Mutating a minibinder against an Oceanidesulfovibrio marinus monooxygenase

The target, an antibiotic biosynthesis monooxygenase: MIVWHSLWQRRLVRAAHSHAKEHATRRPLMSNEPVIVLAMLKFKGPIPQSVLDYLPEVVAKTRAEEGCNSYVPHVPMDGEANQIYLHESWRSKEDLDIHLKTPHLQKLVEVAGPHLAADLDVTLWKSAL

The starting design, an 89-residue minibinder: MSREERIAELKELLREYAAIIEGAADSRAAESLRRAIDNPDTSVETLRSIRQLLNIYALYLRIRGDEEYAARGRAIARRIRAVFRELEA

Computed backbone of the complex, before any changes:
Amino acid sequence: MIVWHSLWQRRLVRAAHSHAKEHATRRPLMSNEPVIVLAMLKFKGPIPQSVLDYLPEVVAKTRAEEGCNSYVPHVPMDGEANQIYLHESWRSKEDLDIHLKTPHLQKLVEVAGPHLAADLDVTLWKSAL
Amino acid sequence: MSREERIAELKELLREYAAIIEGAADSRAAESLRRAIDNPDTSVETLRSIRQLLNIYALYLRIRGDEEYAARGRAIARRIRAVFRELEA
């Protein structure tokens, strides 16, 4: 095994976790592009405190999922504090499907849902490059 | 149509939507949602949250290539949206 591999363990564990799993468990050709999710939660008013209070837990639990490459909530830089924009990356469509069935996602939707001004805006993307 | 009748219609449509998801994917998730739908104390706002979860599941049926189930899900989602619009008017 290459020496540089051990020097970069923390940062490379996430990237190398994908690489190592890809090497060790080579997926079929048709299934293995990372899936990018862009999700917008628009609230009727200010982001509810119940949502803000739960957000650290759902982020931590989601990032702990083996198939989660990244999971980052955002708020507007300035102005309105009435929306959350989630930028997510998943190892595969199958791993995203697993995420959808988790209790922590279900709880996020339960906590946020009553306060939404519109349906969740969820779109899926792949890299253009 | 009375508010009570619209809520009953909404619950029936949500049950049908959950059955589409169960037929394609995960019976445990669908069972949990059906219990919430059937609970007489469940608020309209909770039904809105259930709709959001079902919409997410329907999206992933399309992505997984389960097009028949995805098309059925889209059709019923349109009917559900219309009922919600009337309830919130």

The site combines target helices with neighbouring strand and loop residues, and the binder meets it mainly through helix 3. Binder L53, I56, L59 and I63 lie along a largely nonpolar stretch that includes target V109, L120, V122 and L124. At its edge, binder R51 forms a salt bridge with target D119, while binder Q52 hydrogen bonds to D119 and the L120 backbone. All structures and binding effects here are computed, not measured, and may be mistaken. Each step mutates the template, meaning the best design so far.

Step 1 is A25L/D26E, in a binder loop where A25 has no steady contact and D26 grazes target K101. Versus the template, this variant is probably an equally good binder. The pose shifts, but L25 and E26 only brush K101, so the longer side chains seem to find little to hold. The template stays.

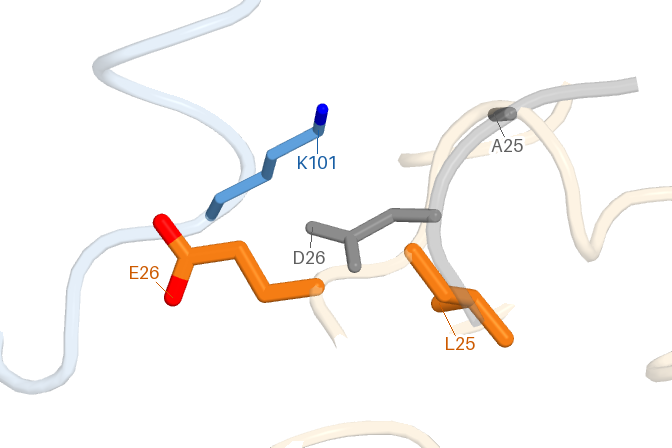
A25L/D26E beside target K101, with old side chains gray, new ones orange and target residues blue. Each close-up shows one of several predicted models, with close polar atoms joined by dashes; only those that persist from model to model count as bonds in the text.

Step 2 is Y60R, on helix 3, where the tyrosine makes only glancing contact with target D97 and L100. The predicted affinity far exceeds that of the template. R60 forms a salt bridge with D97 and packs against target L100 and K101, and in the shifted pose binder L53 reaches target W8. Arginine likely suits this spot because its aliphatic stem can lie on leucine while its charged tip meets the aspartate, outweighing the like charge of K101. Y60R joins the template.

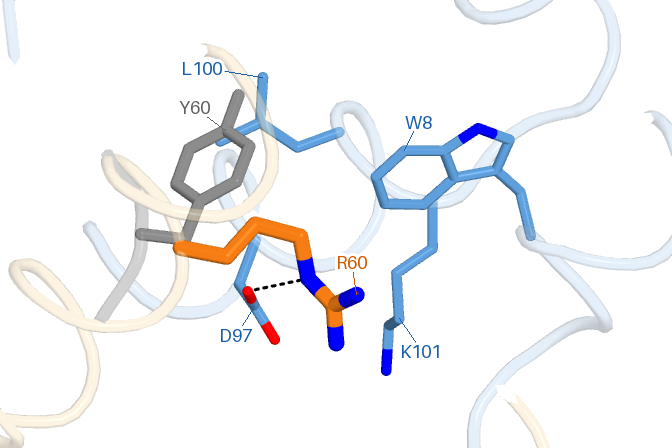
Y60R with target W8, D97, L100 and K101.

Step 3 is S32W/I50R/I56W. S32, on helix 2, skims target S6 and L7. On helix 3, I50 rests on target W4, and I56 on target L100 and L120. These mutations are predicted to weaken the interaction severely, and the binder can no longer be placed with confidence. Tryptophans may crowd the interface, and arginine brings charge to a nonpolar contact, but the effects cannot be separated.

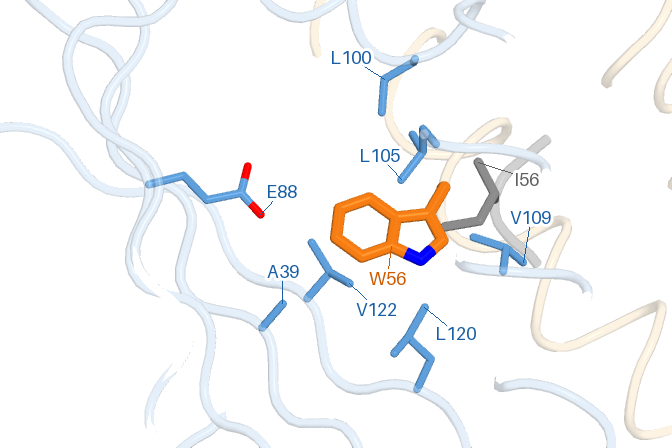
I56W among target residues including L100, V109, L120 and V122.

Step 4 is Q52R/I63K. Q52 packs against target L116, D119 and L120 as well as making its hydrogen bonds, and I63 lies on target K93 and L96. The resulting binder is expected to grip far less firmly than the template, and no reliable pose emerges. Arginine may not reproduce the glutamine's hydrogen-bond geometry, and lysine at 63 would put a positive charge beside K93.

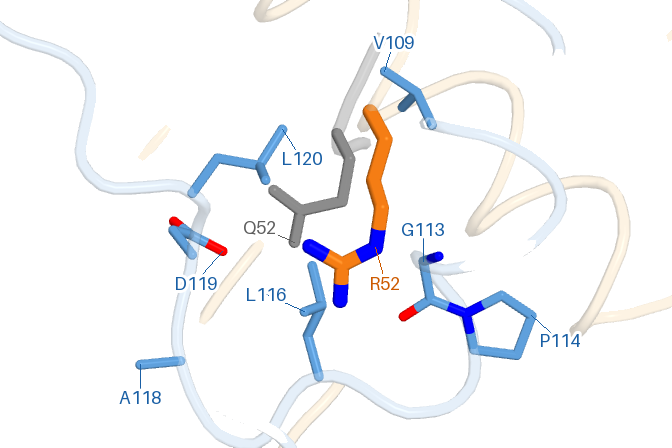
Q52R near target L116, D119 and L120.

Step 5 is R28G/L59R/R60Q. R28, on helix 2, touches target Q9, L59 sits against target L100, V122 and L124, and R60 pairs with target D97. In the model, the combination greatly impairs binding and leaves the pose uncertain. Plausibly it does several kinds of harm at once: glycine destabilizes a helix, arginine enters a hydrophobic patch, and glutamine gives up a salt bridge.

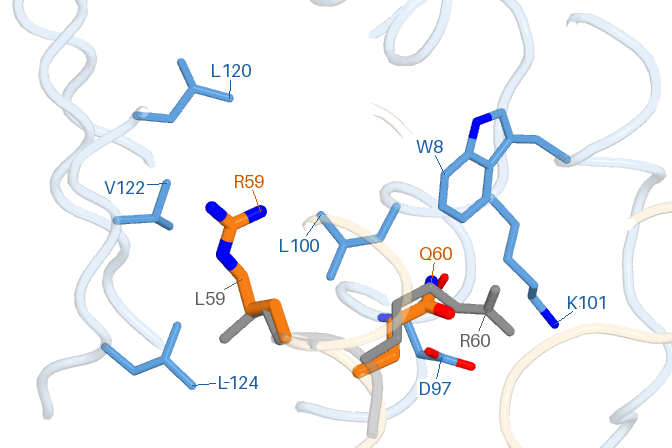
L59R/R60Q with target D97, L100, K101, V122 and L124.

Step 6 is S32V, at the serine that skims target S6 and L7. With this mutation, the target is predicted to find the binder an essentially unchanged partner. V32 packs against target W8, so there seems to be room for a small hydrophobic group but little reward for it. The template keeps serine.

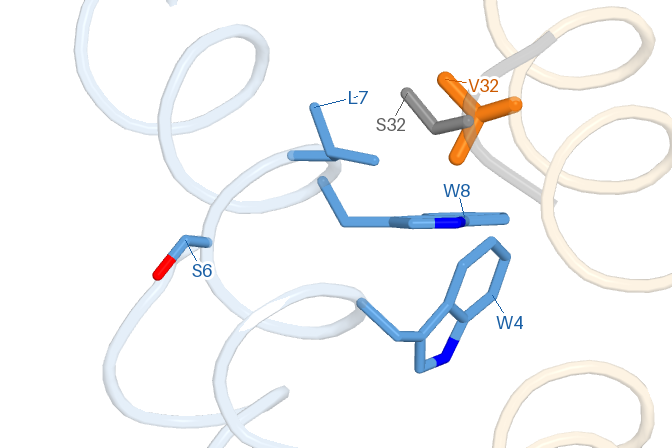
S32V near target W4, S6, L7 and W8.

Step 7 is L59S, changing only the leucine that rests on target L100, V122 and L124. This variant is probably a far weaker binder than the template, and its placement is unresolved. Serine is short and polar, and presumably leaves the patch uncovered. As a single mutation, it gives direct evidence that the modelled interface depends on position 59.

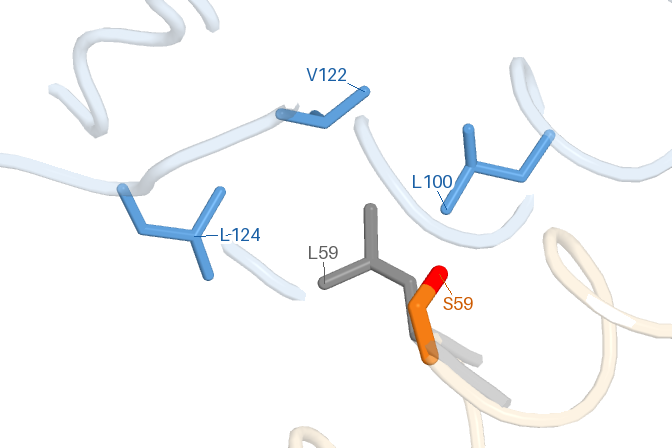
L59S opposite target L100, V122 and L124.

Step 8 is L53M/I76T. L53 nestles among target W4, W8, Q106 and V109, while I76, on helix 4, has no lasting target contact. The computed affinity trails that of the template. M53 keeps the same neighbours, and binder N55 gains a hydrogen bond to the target L120 backbone, though binder Q52 loses target L116. The contacts do not clearly explain the decline. Methionine's flexibility could cost something, or threonine could loosen the binder's own fold.

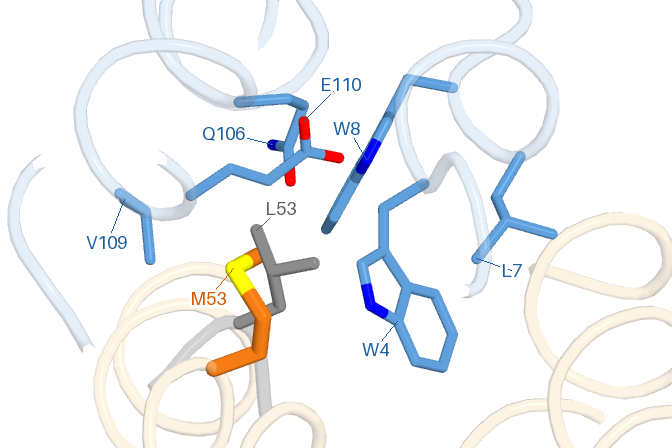
L53M with target W4, W8, Q106 and V109.

Step 9 is R28E/Y69H/E88D. R28 lies against target Q9, and neither Y69 nor E88, both on helix 4, steadily touches the target. Together they are predicted to strengthen the interaction, and the variant becomes the template. E28 only grazes target L7, the other two remain out of contact, and binder L53 loses target W8, so no new contact accounts for the gain. A negative charge may sit better near target R10, but no mutation here can be credited individually.

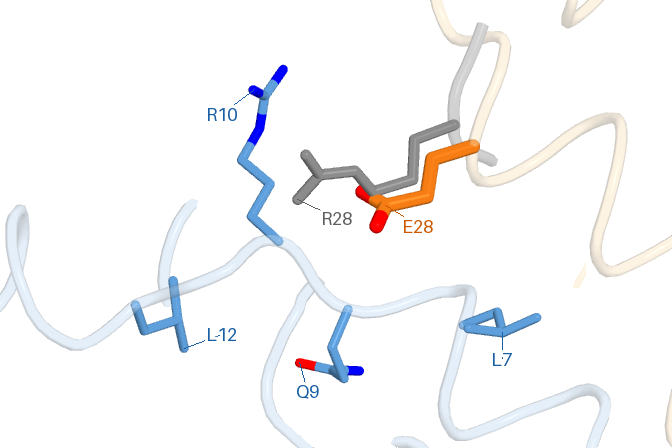
R28E near target L7, Q9, R10 and L12.

Step 10 is I50Y/R64N, both on helix 3. I50 packs against target W4, and R64 is just within reach of target D97. The resulting binder is modelled as gripping much less firmly. Y50 still packs on W4 and hydrogen bonds to its backbone, and N64 hydrogen bonds to D97. However, the pose shifts, separating binder S49 from the target E110 backbone and binder I63 from target K93. The new bonds apparently do not make up for the disturbed fit.

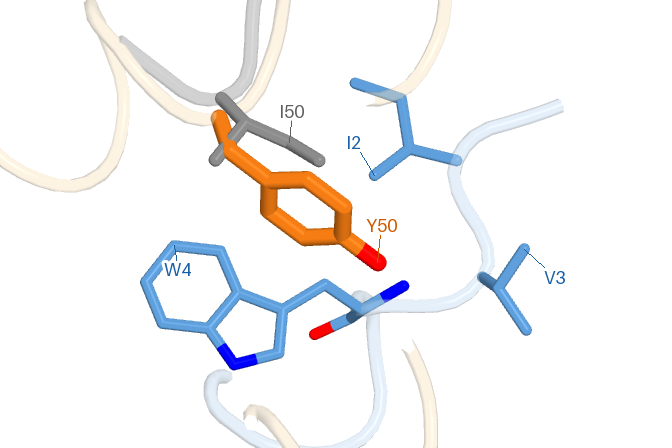
I50Y beside target I2, V3 and W4.

Step 11 is Y57K/L59I. On helix 3, Y57 leans on target W8, and L59 covers target L100, V122 and L124. The pair appears, by computation, to impair binding. I59 retains those partners, but K57 leaves W8 and merely brushes target L100 and K101. As the pose moves, binder N55 and R81 lose target D119, and binder I56 loses L100. The missing aromatic contact is a plausible cause, though isoleucine's different branching may contribute.

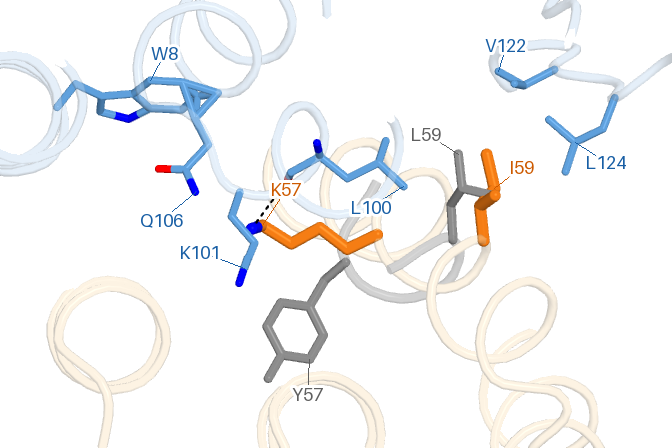
Y57K/L59I with target W8, L100, K101, V122 and L124.

Step 12 is E28A/R35K/E45K. On helix 2, E28 grazes target L7 and R35 grazes target V3 and L7, while E45 on helix 3 touches target P114. The target is expected to find this binder a looser partner. The pose shifts, A28 and K35 have no steady contacts, and K45 stays on P114. Few direct contacts are lost, so the move toward positive charge may be what matters.

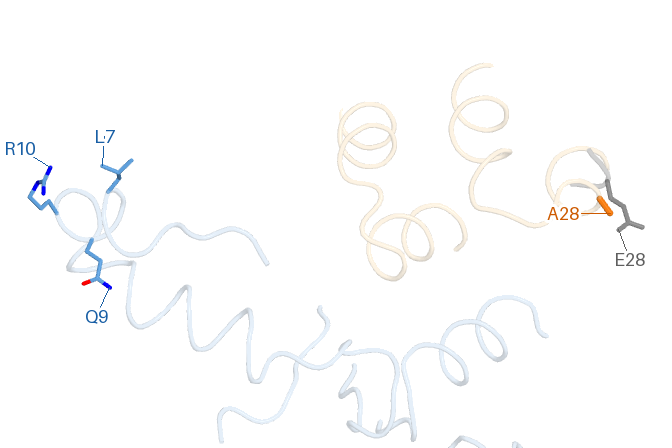
E28A near target L7, Q9 and R10.

Step 13 is S49D/R60Q. S49, on helix 3, packs against target E110 and hydrogen bonds to its backbone, and R60 holds the salt bridge to target D97. Versus the template, this is probably a much weaker binder. D49 leaves E110, perhaps repelled by it, and only skims target P114. Q60 keeps the packing but offers D97 just a neutral hydrogen bond. In the altered pose, a new salt bridge from binder E28 to target R14 seemingly fails to compensate.

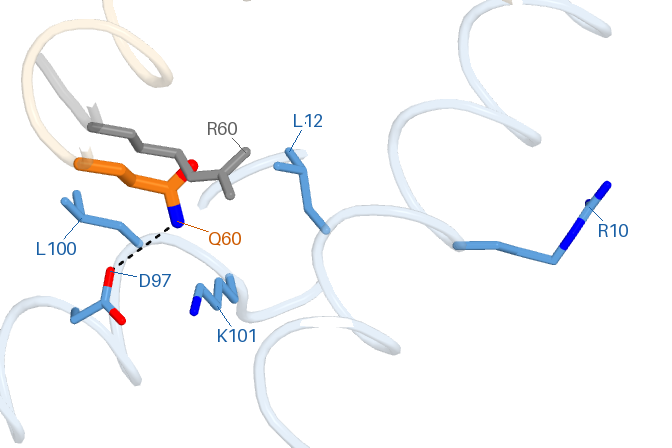
R60Q with target D97, L100 and K101.

Step 14 is R35G/R51S/L53D. R35 lightly touches target V3 and L7, R51 pairs with target D119, and L53 packs against target W4, Q106 and V109. The predicted affinity falls far short of the template's. The binder shifts, G35 and S51 hold nothing steadily, and D53 only grazes target W4, W8 and Q106. Losing a salt bridge and placing a carboxylate in largely nonpolar surroundings are both likely costs.

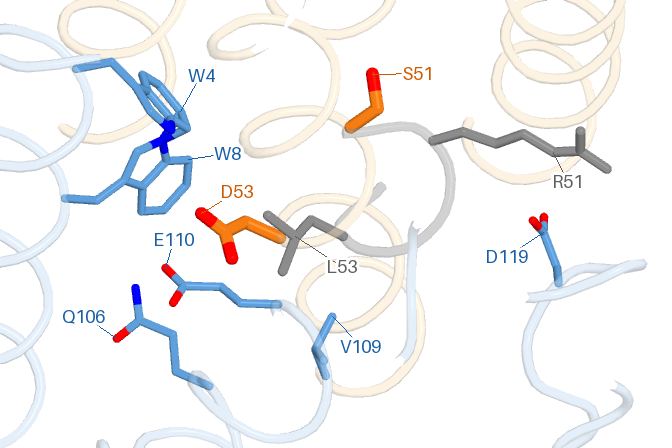
R51S/L53D with target W4, W8, Q106, V109 and D119.

Step 15 is E45R/R60E/R62F, all on helix 3. E45 touches target P114, R60 pairs with target D97, and R62 has no steady partner. The set is predicted to weaken the interaction sharply. In a shifted pose, R45 remains on P114 and F62 finds target L124, but E60 now presses a negative charge against D97. Turning that attraction into repulsion is the likeliest explanation, although it is not tested alone.

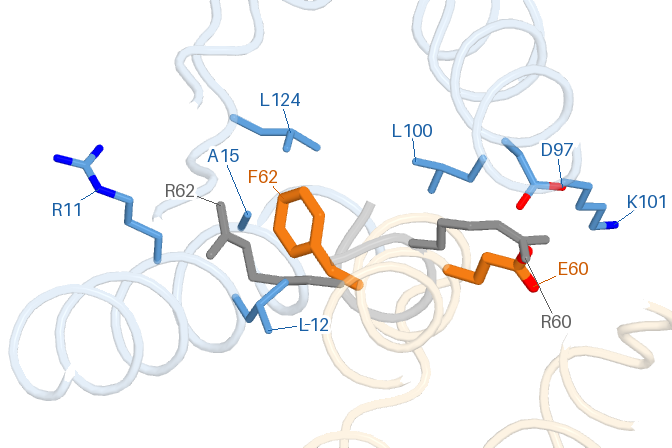
R60E/R62F with target D97, L100, K101 and L124.

Step 16 is L53M/Y57F/R64Q. L53 contacts target W4, Q106 and V109, Y57 lies on target W8, and R64 grazes target D97. These conservative mutations yield a binder expected to grip less firmly. The contacts all survive, M53 adds target H5 and binder A29 adds W8, so the cause is unclear. Both methionine variants decline, which hints that leucine fits position 53 better, but each carries other mutations.

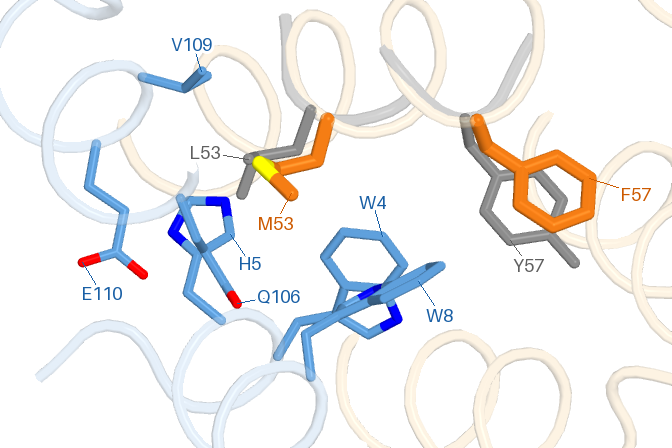
L53M/Y57F with target W4, H5, W8, Q106 and V109.

Step 17 is R48K/Q52L/R60F. R48, on helix 3, lies on target P114 near the like-charged target K44. Q52 hydrogen bonds to target D119 and L120, and R60 pairs with target D97. The model suggests that binding is badly impaired, and it offers no trustworthy pose. Leucine and phenylalanine side chains can form neither the hydrogen bonds nor the salt bridge, so two polar anchors are probably lost together.

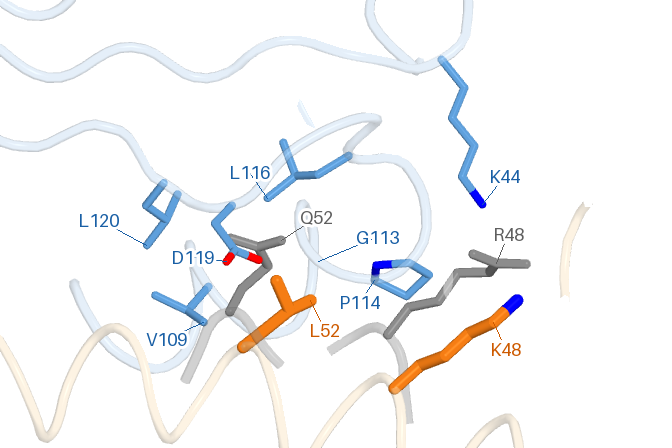
R48K/Q52L near target K44, P114, L116, D119 and L120.

Step 18 is N39D/E45D. N39 sits in a binder loop without steady target contact, and E45 rests on target P114. The target is predicted to find this binder a tighter partner, and both mutations enter the template. D39 remains out of contact, D45 stays on P114, and binder Q52 regains packing against target D119. These small differences explain little. Added negative charge may help, as it may in step 9, and aspartate may stabilize the early part of helix 3.

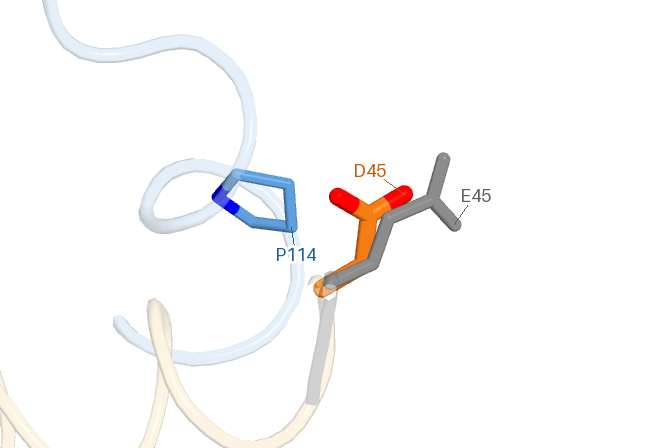
E45D beside target P114.

Step 19 is T46N, at a helix 3 threonine with no persistent target contact. This variant is probably a far weaker binder than the template. N46 only brushes target M1, which does not account for so large an effect. Threonine may support the binder's local structure in a way that asparagine cannot.

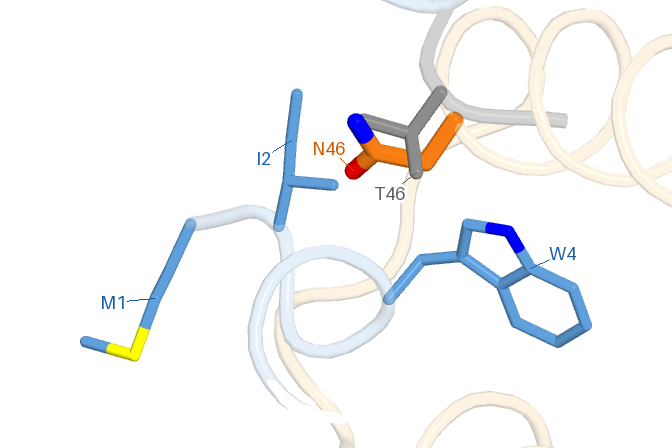
T46N near target M1, I2 and W4.

The best design comes from step 18 and carries R28E/N39D/E45D/Y60R/Y69H/E88D. It has a confidently modelled interface and is predicted to bind far better than the starting design.

Its sequence: MSREERIAELKELLREYAAIIEGAADSEAAESLRRAIDDPDTSVDTLRSIRQLLNIYALRLRIRGDEEHAARGRAIARRIRAVFRELDA

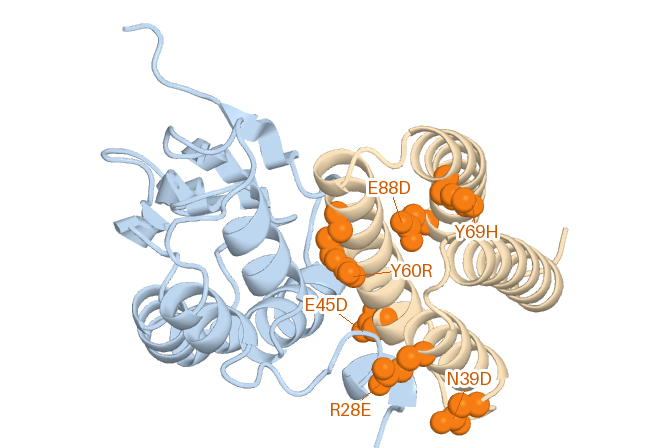
The final complex, with the target pale blue, the binder pale orange and side chains that differ from the start as orange spheres.

Against this target, the predictions favor a helix with a hydrophobic face and polar anchors at its edges. The clearest preferences are leucine at binder position 59, covering target L100, V122 and L124, and arginine at 60, reaching target D97. The rest of the face is best kept as it is, on evidence from combined mutations: aliphatic I50, L53, I56 and I63, with aromatic Y57 against target W8. In the final model, binder R51 and R81 form salt bridges with target D119, Q52 and N55 hydrogen bond to it, S49 bonds to the target E110 backbone, and R64 joins R60 at D97.

The predictions disfavor charged or small polar residues on the hydrophobic face, acids facing target D97 or E110, and replacing binder Q52 or T46. Acidic residues at binder positions 28, 39 and 45 accompany predicted gains, though none is tested alone. Extra contacts are no guarantee of better predicted binding, particularly when existing anchors are lost to make them.